Side-chain changes in a minibinder for a carboxymuconolactone decarboxylase family protein

Our target is a carboxymuconolactone decarboxylase family protein from a Chloroflexota bacterium.

The target sequence is: MDSETRKNQLLEKYNRRAIETGMRLQGEFFLRLVHEFDELDPQWTQVWLTWIYDHMYNRRKLDDKTRVLIIIGECVVADEAVQLPNHIRSALRMGATPDEIQEVILQAHIYAGMPRMIKGMRIFRELMRDLGLLNLTDPPFRGDAREPDLAANGPQGGSNG

The minibinder starts as: RRSRREAAARFLDVLEELRRSGPRGGAAARAAIRAFMAGLDPEQQRRFTRLVVRLRDAADDPAAFRREYREIRRETRRLARR

Backbone model:
């Protein structure tokens, strides 16, 4: 079934603004996701679309880019590896740079710990490699263009010695 | 100018190959994407990144893919004419 037919079928059942918002953020992937949820439980799907895509994402206090960057951080903290690539692509679609996305994932270690941050970073960098965009990111420890002081950690008795 | 047109043509060929083969384009394909993107200023890099993502998201729908491919091709040619 092509995307236009799928969109029209969903618009017979669901709010247009919700469907169009999801398409704006996630492209053709969104229509497949809604269809899958519609097959599982249309009543829940109606609530989900209304709350998230009709209401939450159309609140004006944060723009789309900011909301999706926050969602990426939430995915890392929650160890949500299945949806993380979809939200990374959404952030790029909304105008986030690869460096901004990398920074969000890096920062997530504060509450997620290193293992979840490392897992999210590997997912991110593999996606960037596959898209040919990896050259548009700094290494994780160069976010401000300052080189790590590796010599300060040498055998001379400490970082400042 | 011919070098810019060649880079743009290779960029478009690579995007088409990624659609057919999935994310596993070889090192040469990734190098062609890197070379094209490296010649862009930051705003152009953001624009073409969005276009690549749109094309990738359409990979499973041939009509949507052709629509997005025409768009990124048109934008690439416009850029190459400068």
């Amino acid at each position: 079934m092509d995307s236009e037919t799928r969109k029209n079928q969903l618009l017979e059942k669901y709010n247009r603004r919700a469907i169009e918002t999801g398409m704006r953020l996630q492209g053709e992937f969104f229509l497949r996701l809604v269809h899958e949820f519609d097959e599982l439980d249309p009543q829940w799907t109606q609530v989900w679309l209304t709350w998230i895509y009709d209401h939450m994402y159309n609140r004006r206090k944060l723009d789309d880019k900011t909301r999706v960057l926050i969602i990426i951080g939430e995915c890392v903290v929650a160890d949500e590896a299945v949806q993380l690539p979809n939200h990374i692509r959404s952030a790029l679609r909304m105008g986030a740079t690869p460096d901004e996305i990398q920074e969000v994932i890096l920062q997530a270690h504060i509450y997620a710990g290193m293992p979840r941050m490392i897992k999210g970073m590997r997912i991110f960098r593999e996606l960037m490699r596959d898209l040919g965009l990896l050259n548009l990111t700094d290494p994780p420890f160069r976010g401000d263009a300052r080189e790590p002081d590796l010599a300060a950690n040498g055998p001379q008795g400490g970082s400042n010695g | 100018r011919r070098s810019r047109r060649e880079a743009a043509a290779r960029f478009l060929d690579v995007l088409e190959e990624l659609r057919r083969s999935g994310p596993r384009g070889g090192a040469a394909a990734r190098a062609a994407i890197r070379a094209f993107m490296a010649g862009l200023d930051p705003e152009q890099q953001r624009r073409f990144t969005r276009l690549v993502v749109r094309l990738r998201d359409a990979a499973d729908d041939p009509a949507a893919f052709r629509r997005e491919y025409r768009e990124i091709r048109r934008e690439t040619r416009r850029l190459a004419r400068r």

Every structure and binding outcome here is a computer prediction, and none has been measured.

We begin with the binder substitutions R34->K + D57->W, and the predicted verdict is a greatly impaired binder. In the starting design, R34 in helix 2 rests against target N135, while D57 in helix 3 forms salt bridges with target R89 and R93. The mutant has no reliable placement on the target. Lysine keeps the charge at 34, but tryptophan replaces a small acid with a bulky neutral ring. Losing those salt bridges is a plausible cause, though we cannot separate the two substitutions.

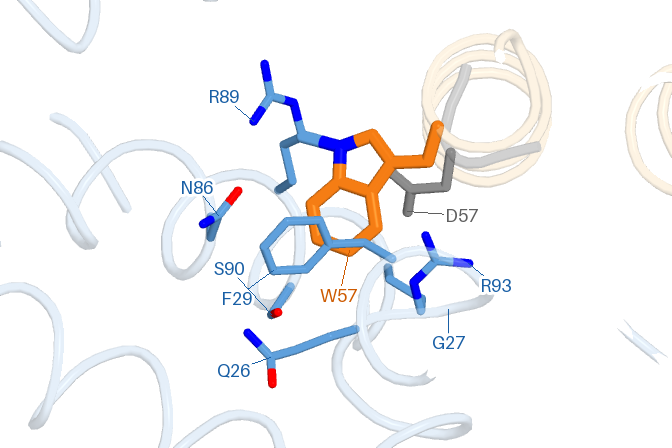
D57->W near target F29, R89 and R93, with the old side chain in gray, the new one in orange and target residues in blue. Each close-up shows one of several predicted models, with close polar atoms joined by dashes; the discussion ignores those that don't recur across predictions.

After R30->M, the binder is predicted to bind more loosely. R30, in helix 2, lies against target R129, and with methionine there the complex becomes uncertain. You might expect that removing one of two neighboring positive charges would help, so the old contact does not readily explain this result.

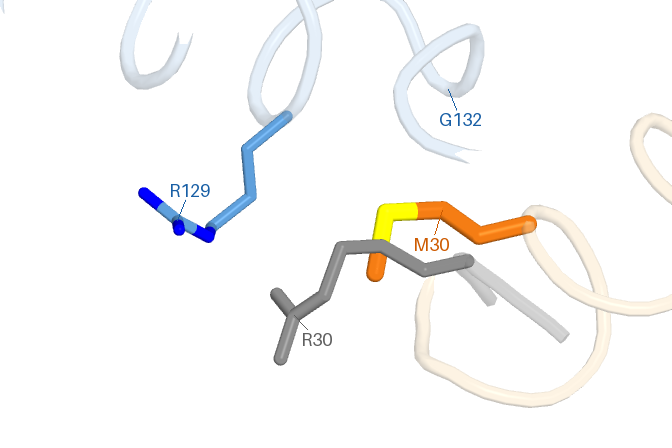
R30->M with target R129 and G132.

Next, Q45->L + D57->N + A58->Q sharply decreases the predicted affinity. All three sit in helix 3, where Q45 touches target L136, D57 pairs with the target arginines and A58 just grazes target E28. No dependable binding mode emerges. Asparagine is close to aspartate in shape but has no charge, which again points toward the salt bridges, although the other substitutions may share the blame.

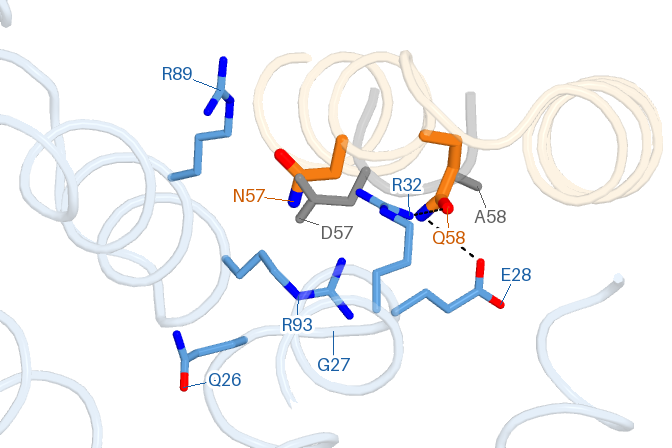
D57->N + A58->Q with target E28, R32, R89 and R93.

The P23->A mutant is predicted to be neither stronger nor weaker than the best design so far. Position 23 lies in a binder loop, and neither residue makes lasting contact with the target. Alanine frees the backbone from proline's ring, apparently to little effect, and we keep the proline.

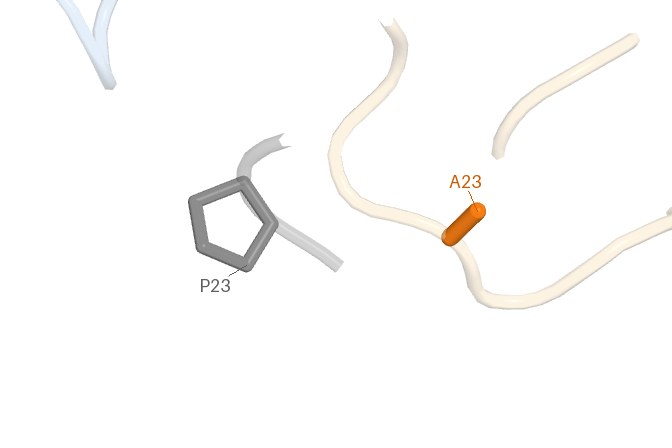
P23->A, with the old binder laid onto the new pose and no target residue close enough to draw.

With T49->L, the modelled grip on the target is looser than before. T49, in helix 3, sits against target L92. Leucine looks like a natural partner for another leucine, yet the mutant cannot be placed with confidence. Making this position more hydrophobic is evidently not enough, and the shape of the side chain may matter.

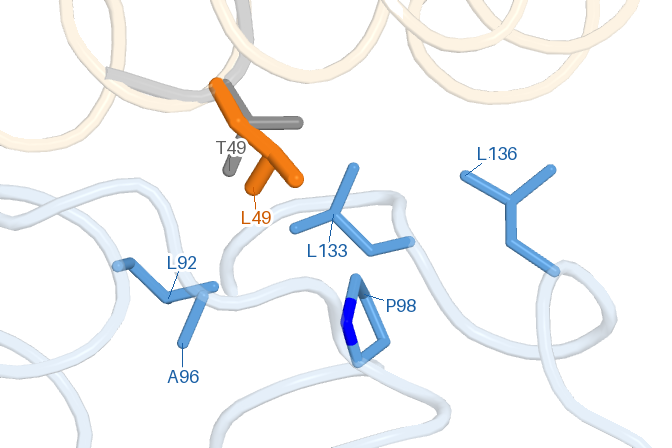
T49->L with target L92, P98, L133 and L136.

With L18->N + R34->Y + T49->V in place, the binder is predicted to underperform the best design so far. L18, in helix 1, has no regular target contact, while R34 and T49 meet target N135 and L92. Valine keeps threonine's shape without its hydroxyl, tyrosine removes a charge, and asparagine could disturb the binder's own hydrophobic packing. The resulting pose is too uncertain to tell us which matters.

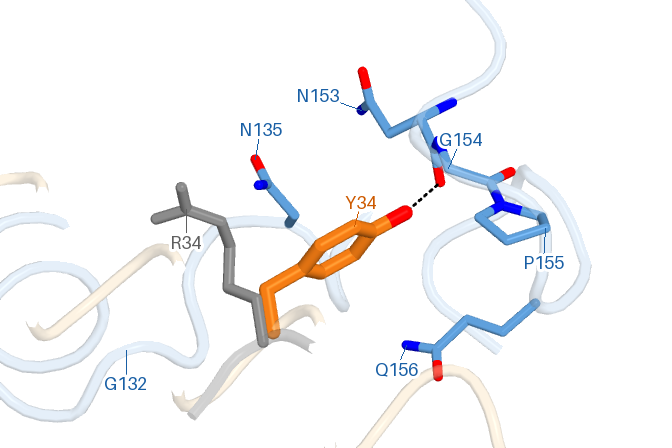
R34->Y with target residues including G132 and N135.

For R56->E, the predicted verdict is a severely impaired binder. R56, in helix 3, lies against target L131, and the mutant finds no convincing pose. Glutamate shortens the side chain and reverses its charge. It may therefore give up the contact with L131 while bringing an acid near target D130.

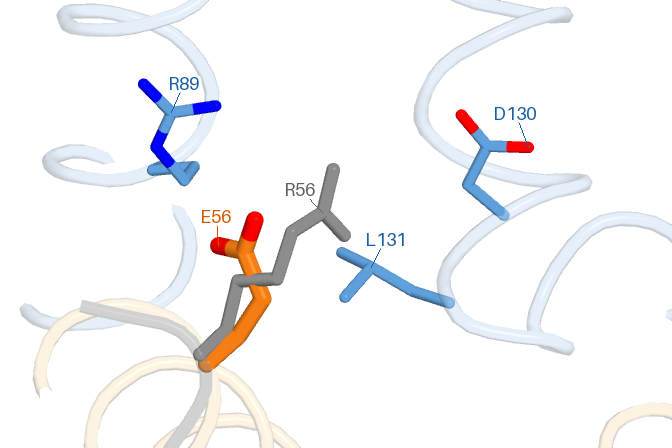
R56->E with target R89, D130 and L131.

After R46->A + V53->F, the binder is expected to bind much more loosely. Both positions are in helix 3, with R46 against target T97 and V53 nestled against target R89 and L92. Alanine takes away reach, and phenylalanine adds a ring where a compact side chain fits. Either could explain why the complex is no longer well defined.

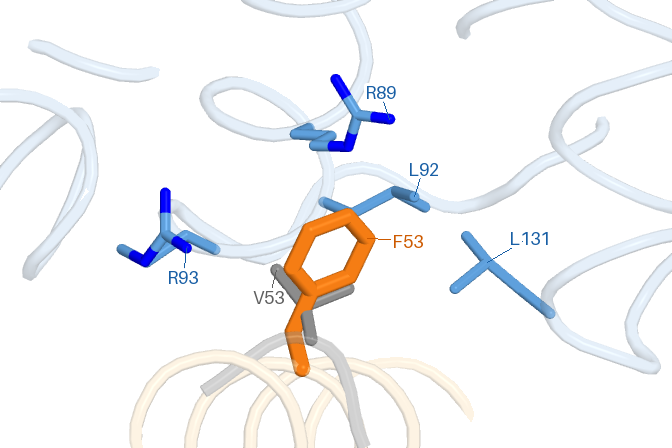
V53->F with target R89, L92, R93 and L131.

The M37->L substitution decreases the computed affinity. M37 extends from helix 2 to target L133, and the leucine version leaves the binder's position in doubt. Both residues are hydrophobic, so the likely difference is geometry: methionine's flexible, unbranched chain can reach places that a shorter, branched one cannot.

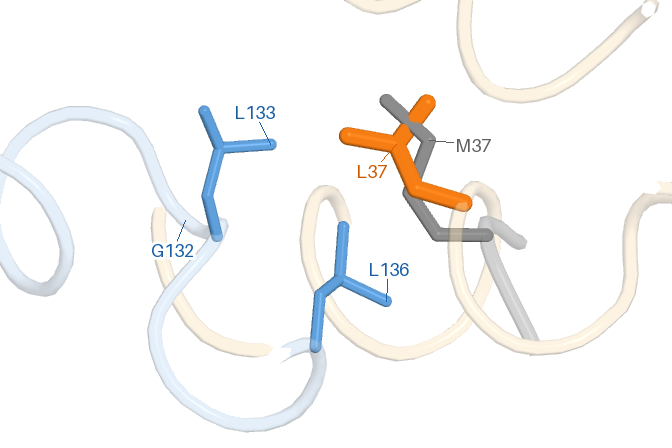
M37->L with target G132, L133 and L136.

The R34->L + R50->N + A58->R mutant is predicted to be by far the weaker binder. It replaces the side chains that meet target N135 and R93, and puts an arginine at 58, near target E28. That might look like a chance for a salt bridge, but no trustworthy pose supports one. Every mutant at 34 has fared badly, though always with other substitutions, so we cannot call R34 essential. We still hold the starting design.

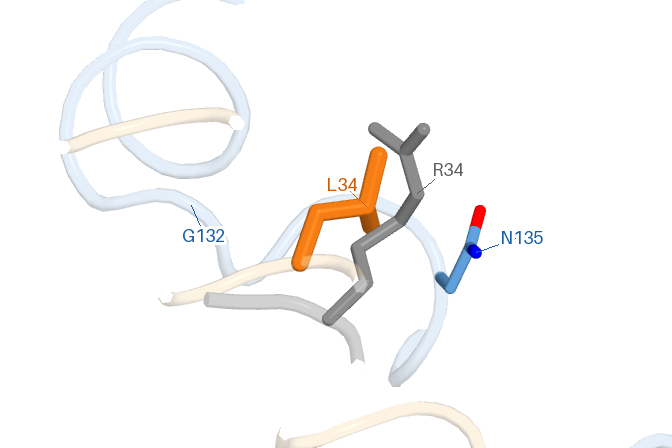
R34->L with target G132 and N135.

With I33->V, the predicted grip is tighter than before. This helix 2 position rests on target G132 both before and after, and binder M37 now reaches target L136 as well. Glycine has no side chain, so the binder is meeting the target's backbone here. Trimming one methyl group may let the helix settle more snugly against it. We carry V33 forward in the best design so far.

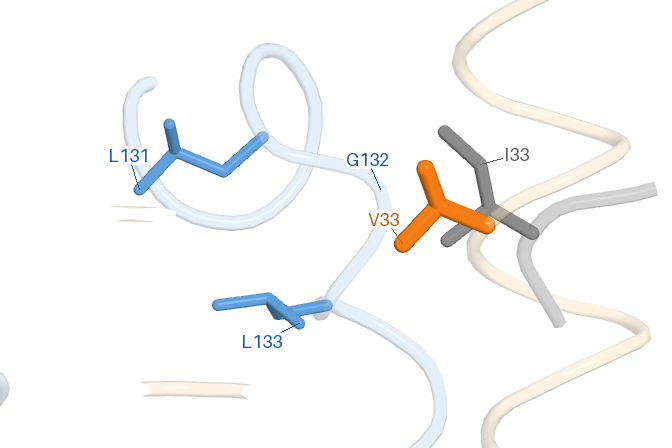
I33->V with target L131, G132 and L133.

With V33->W in place, the binder is predicted to underperform that design. Tryptophan keeps the contact with target G132, adds target L133, and hydrogen bonds to the backbone of target L131 and G132. Binder R34 also gains target G132, and binder T49 gains target L133. But binder M37 loses target L133, and binder R30 loses target D130. The large ring seems to win its contacts at its neighbors' expense, a reminder that new hydrogen bonds do not guarantee a better design. Valine stays.

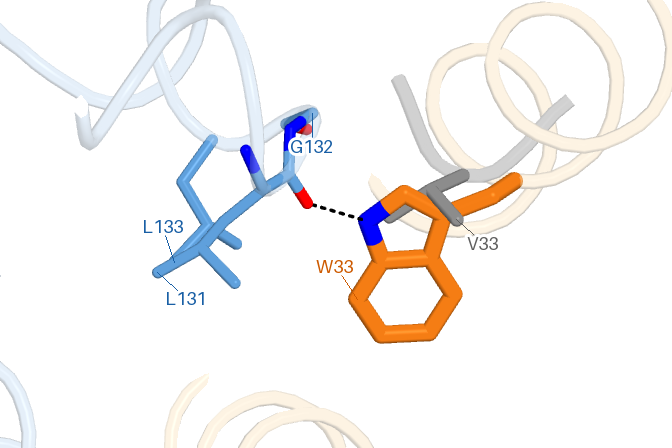
V33->W with target L131, G132 and L133.

For R10->M + R54->I, the predicted verdict is a greatly improved binder. Position 10, in helix 1, stays clear of the target. R54, in helix 3, holds a positive charge close to target R93, whereas the neutral isoleucine only brushes that residue. Relief of repulsion is a reasonable explanation, though M10 may contribute through the binder's own fold.

The contacts also shift farther along. Binder D61 gives up target D2 and its hydrogen bonds to target S3, and forms a salt bridge with target R6. Binder R67 now hydrogen bonds to target S3, and binder A58 settles against target E28. We keep both substitutions.

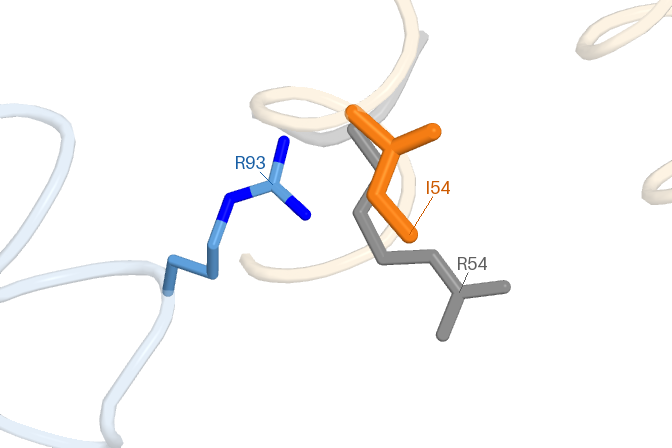
R54->I with target R93.

After D61->N, the binder is predicted to bind more loosely. D61 sits in the loop after helix 3, paired with target R6 but also near the like charge of target E28. Asparagine removes both the attraction and the repulsion, and only skims target M1, D2, S3, R6 and E28. The salt bridge appears to be worth more than the repulsion costs, so D61 stays.

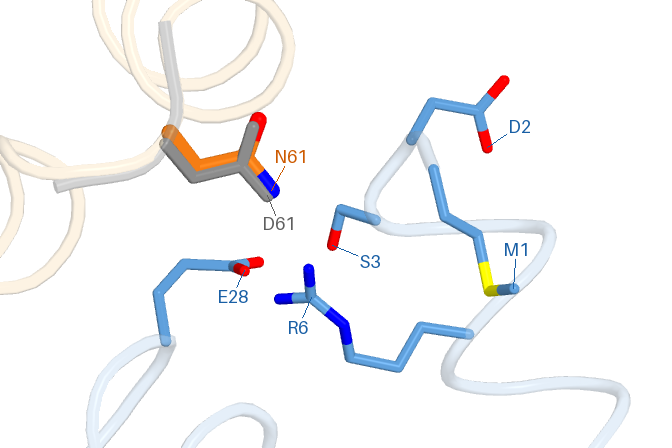
D61->N with target M1, D2, S3, R6 and E28.

The G25->M + T49->I + Y69->F combination increases the predicted affinity. The loop glycine at 25 has no lasting target contact, but methionine reaches target L131. Isoleucine at 49 keeps target L92 and adds target P98 and L133, a hydrophobic patch that suits it. Position 69, in helix 4, remains off the interface, and binder R46 loses target T97.

Recall that leucine at 49 fared worse, as did the mutant containing valine. Isoleucine may combine the right branching with enough reach, but the surrounding design has changed and M25 or F69 could be supplying the gain. All three go forward.

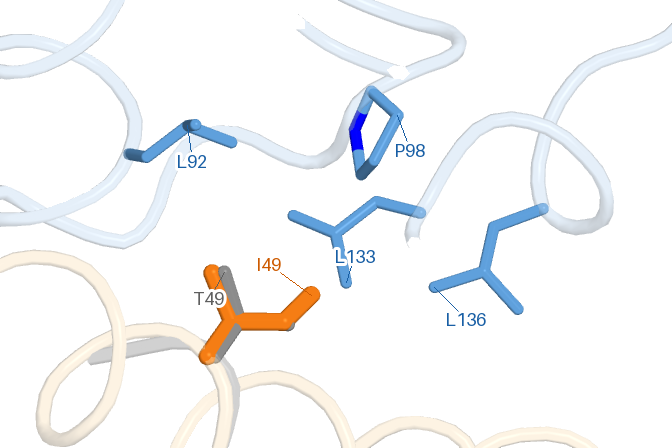
T49->I with target L92, P98, L133 and L136.

The F36->A mutant is predicted to be about as strong as the best design so far. Neither side chain at this helix 2 position engages the target steadily. Around it, binder R30 gains target G132 and binder V52 gains target L131, while binder M37 loses target L133. These shifts may roughly cancel, and we retain F36.

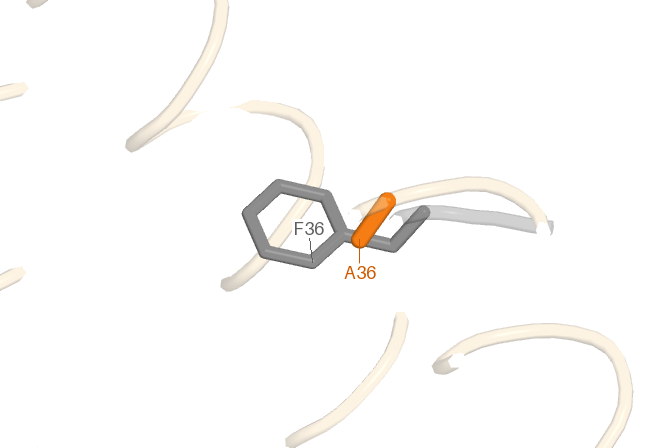
F36->A, with no target residue close enough to draw.

With R4->E, the modelled grip is no tighter or looser than before. Position 4, in helix 1, makes no sustained target contact with either charge. The same reversal was very costly at 56, within the interface, so location seems to decide how much it matters. We keep R4.

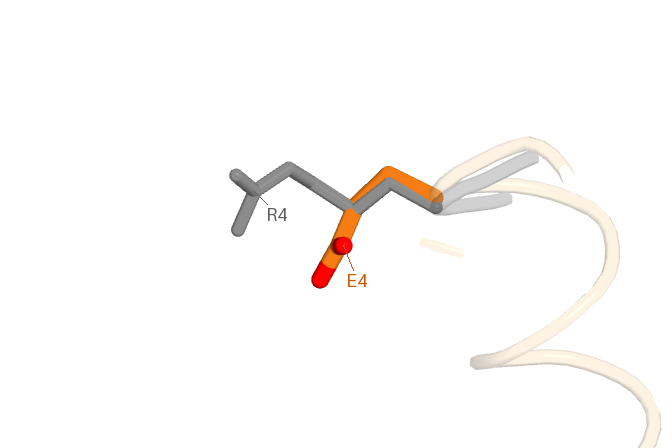
R4->E, with no target residue near enough to be shown.

The overall best design therefore carries R10->M + G25->M + I33->V + T49->I + R54->I + Y69->F. It is predicted to bind far better than the starting design, with a confidently modelled interface.

Its sequence is: RRSRREAAAMFLDVLEELRRSGPRMGAAARAAVRAFMAGLDPEQQRRFIRLVVILRDAADDPAAFRREFREIRRETRRLARR

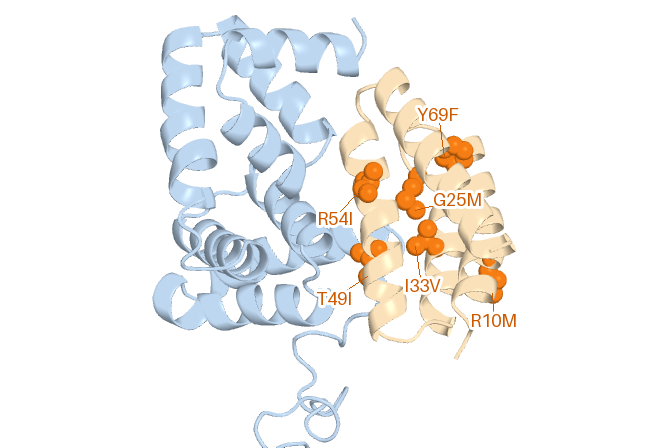
The whole final complex, with the target in pale blue, the binder in pale orange and the side chains that differ from the start as orange spheres.

So what does this target want? The predictions favor well-fitted hydrophobic side chains over its L92, P98, L131, L133 and L136. On the binder, that means a compact valine at 33 against target G132 and a flexible methionine at 37 across target L133 and L136. The best design also uses M25, I49 and V53 on this surface, although their individual contributions are not isolated.

Beside that patch, the predictions favor matched charges: an acid at binder 57 for target R89 and R93, an acid at 61 for target R6, and probably a neutral residue at 54 beside target R93. Arginine is preferred at binder 30, which ends up against target D130, and at 56, which lies along target R89 and L131 and hydrogen bonds to the D130 backbone. Binder D60 and R67 make further salt bridges, with target R32 and E28, but were never varied.

The things to avoid, by these predictions, are a bulky ring at binder 33 and possibly 53, leucine at 37 or 49, methionine at 30, an acid at 56, and loss of the negative charge at 61 or, most likely, 57. Binder positions 4, 23 and 36, which make no steady contact with the target, tolerate the substitutions tried but offer no predicted gain.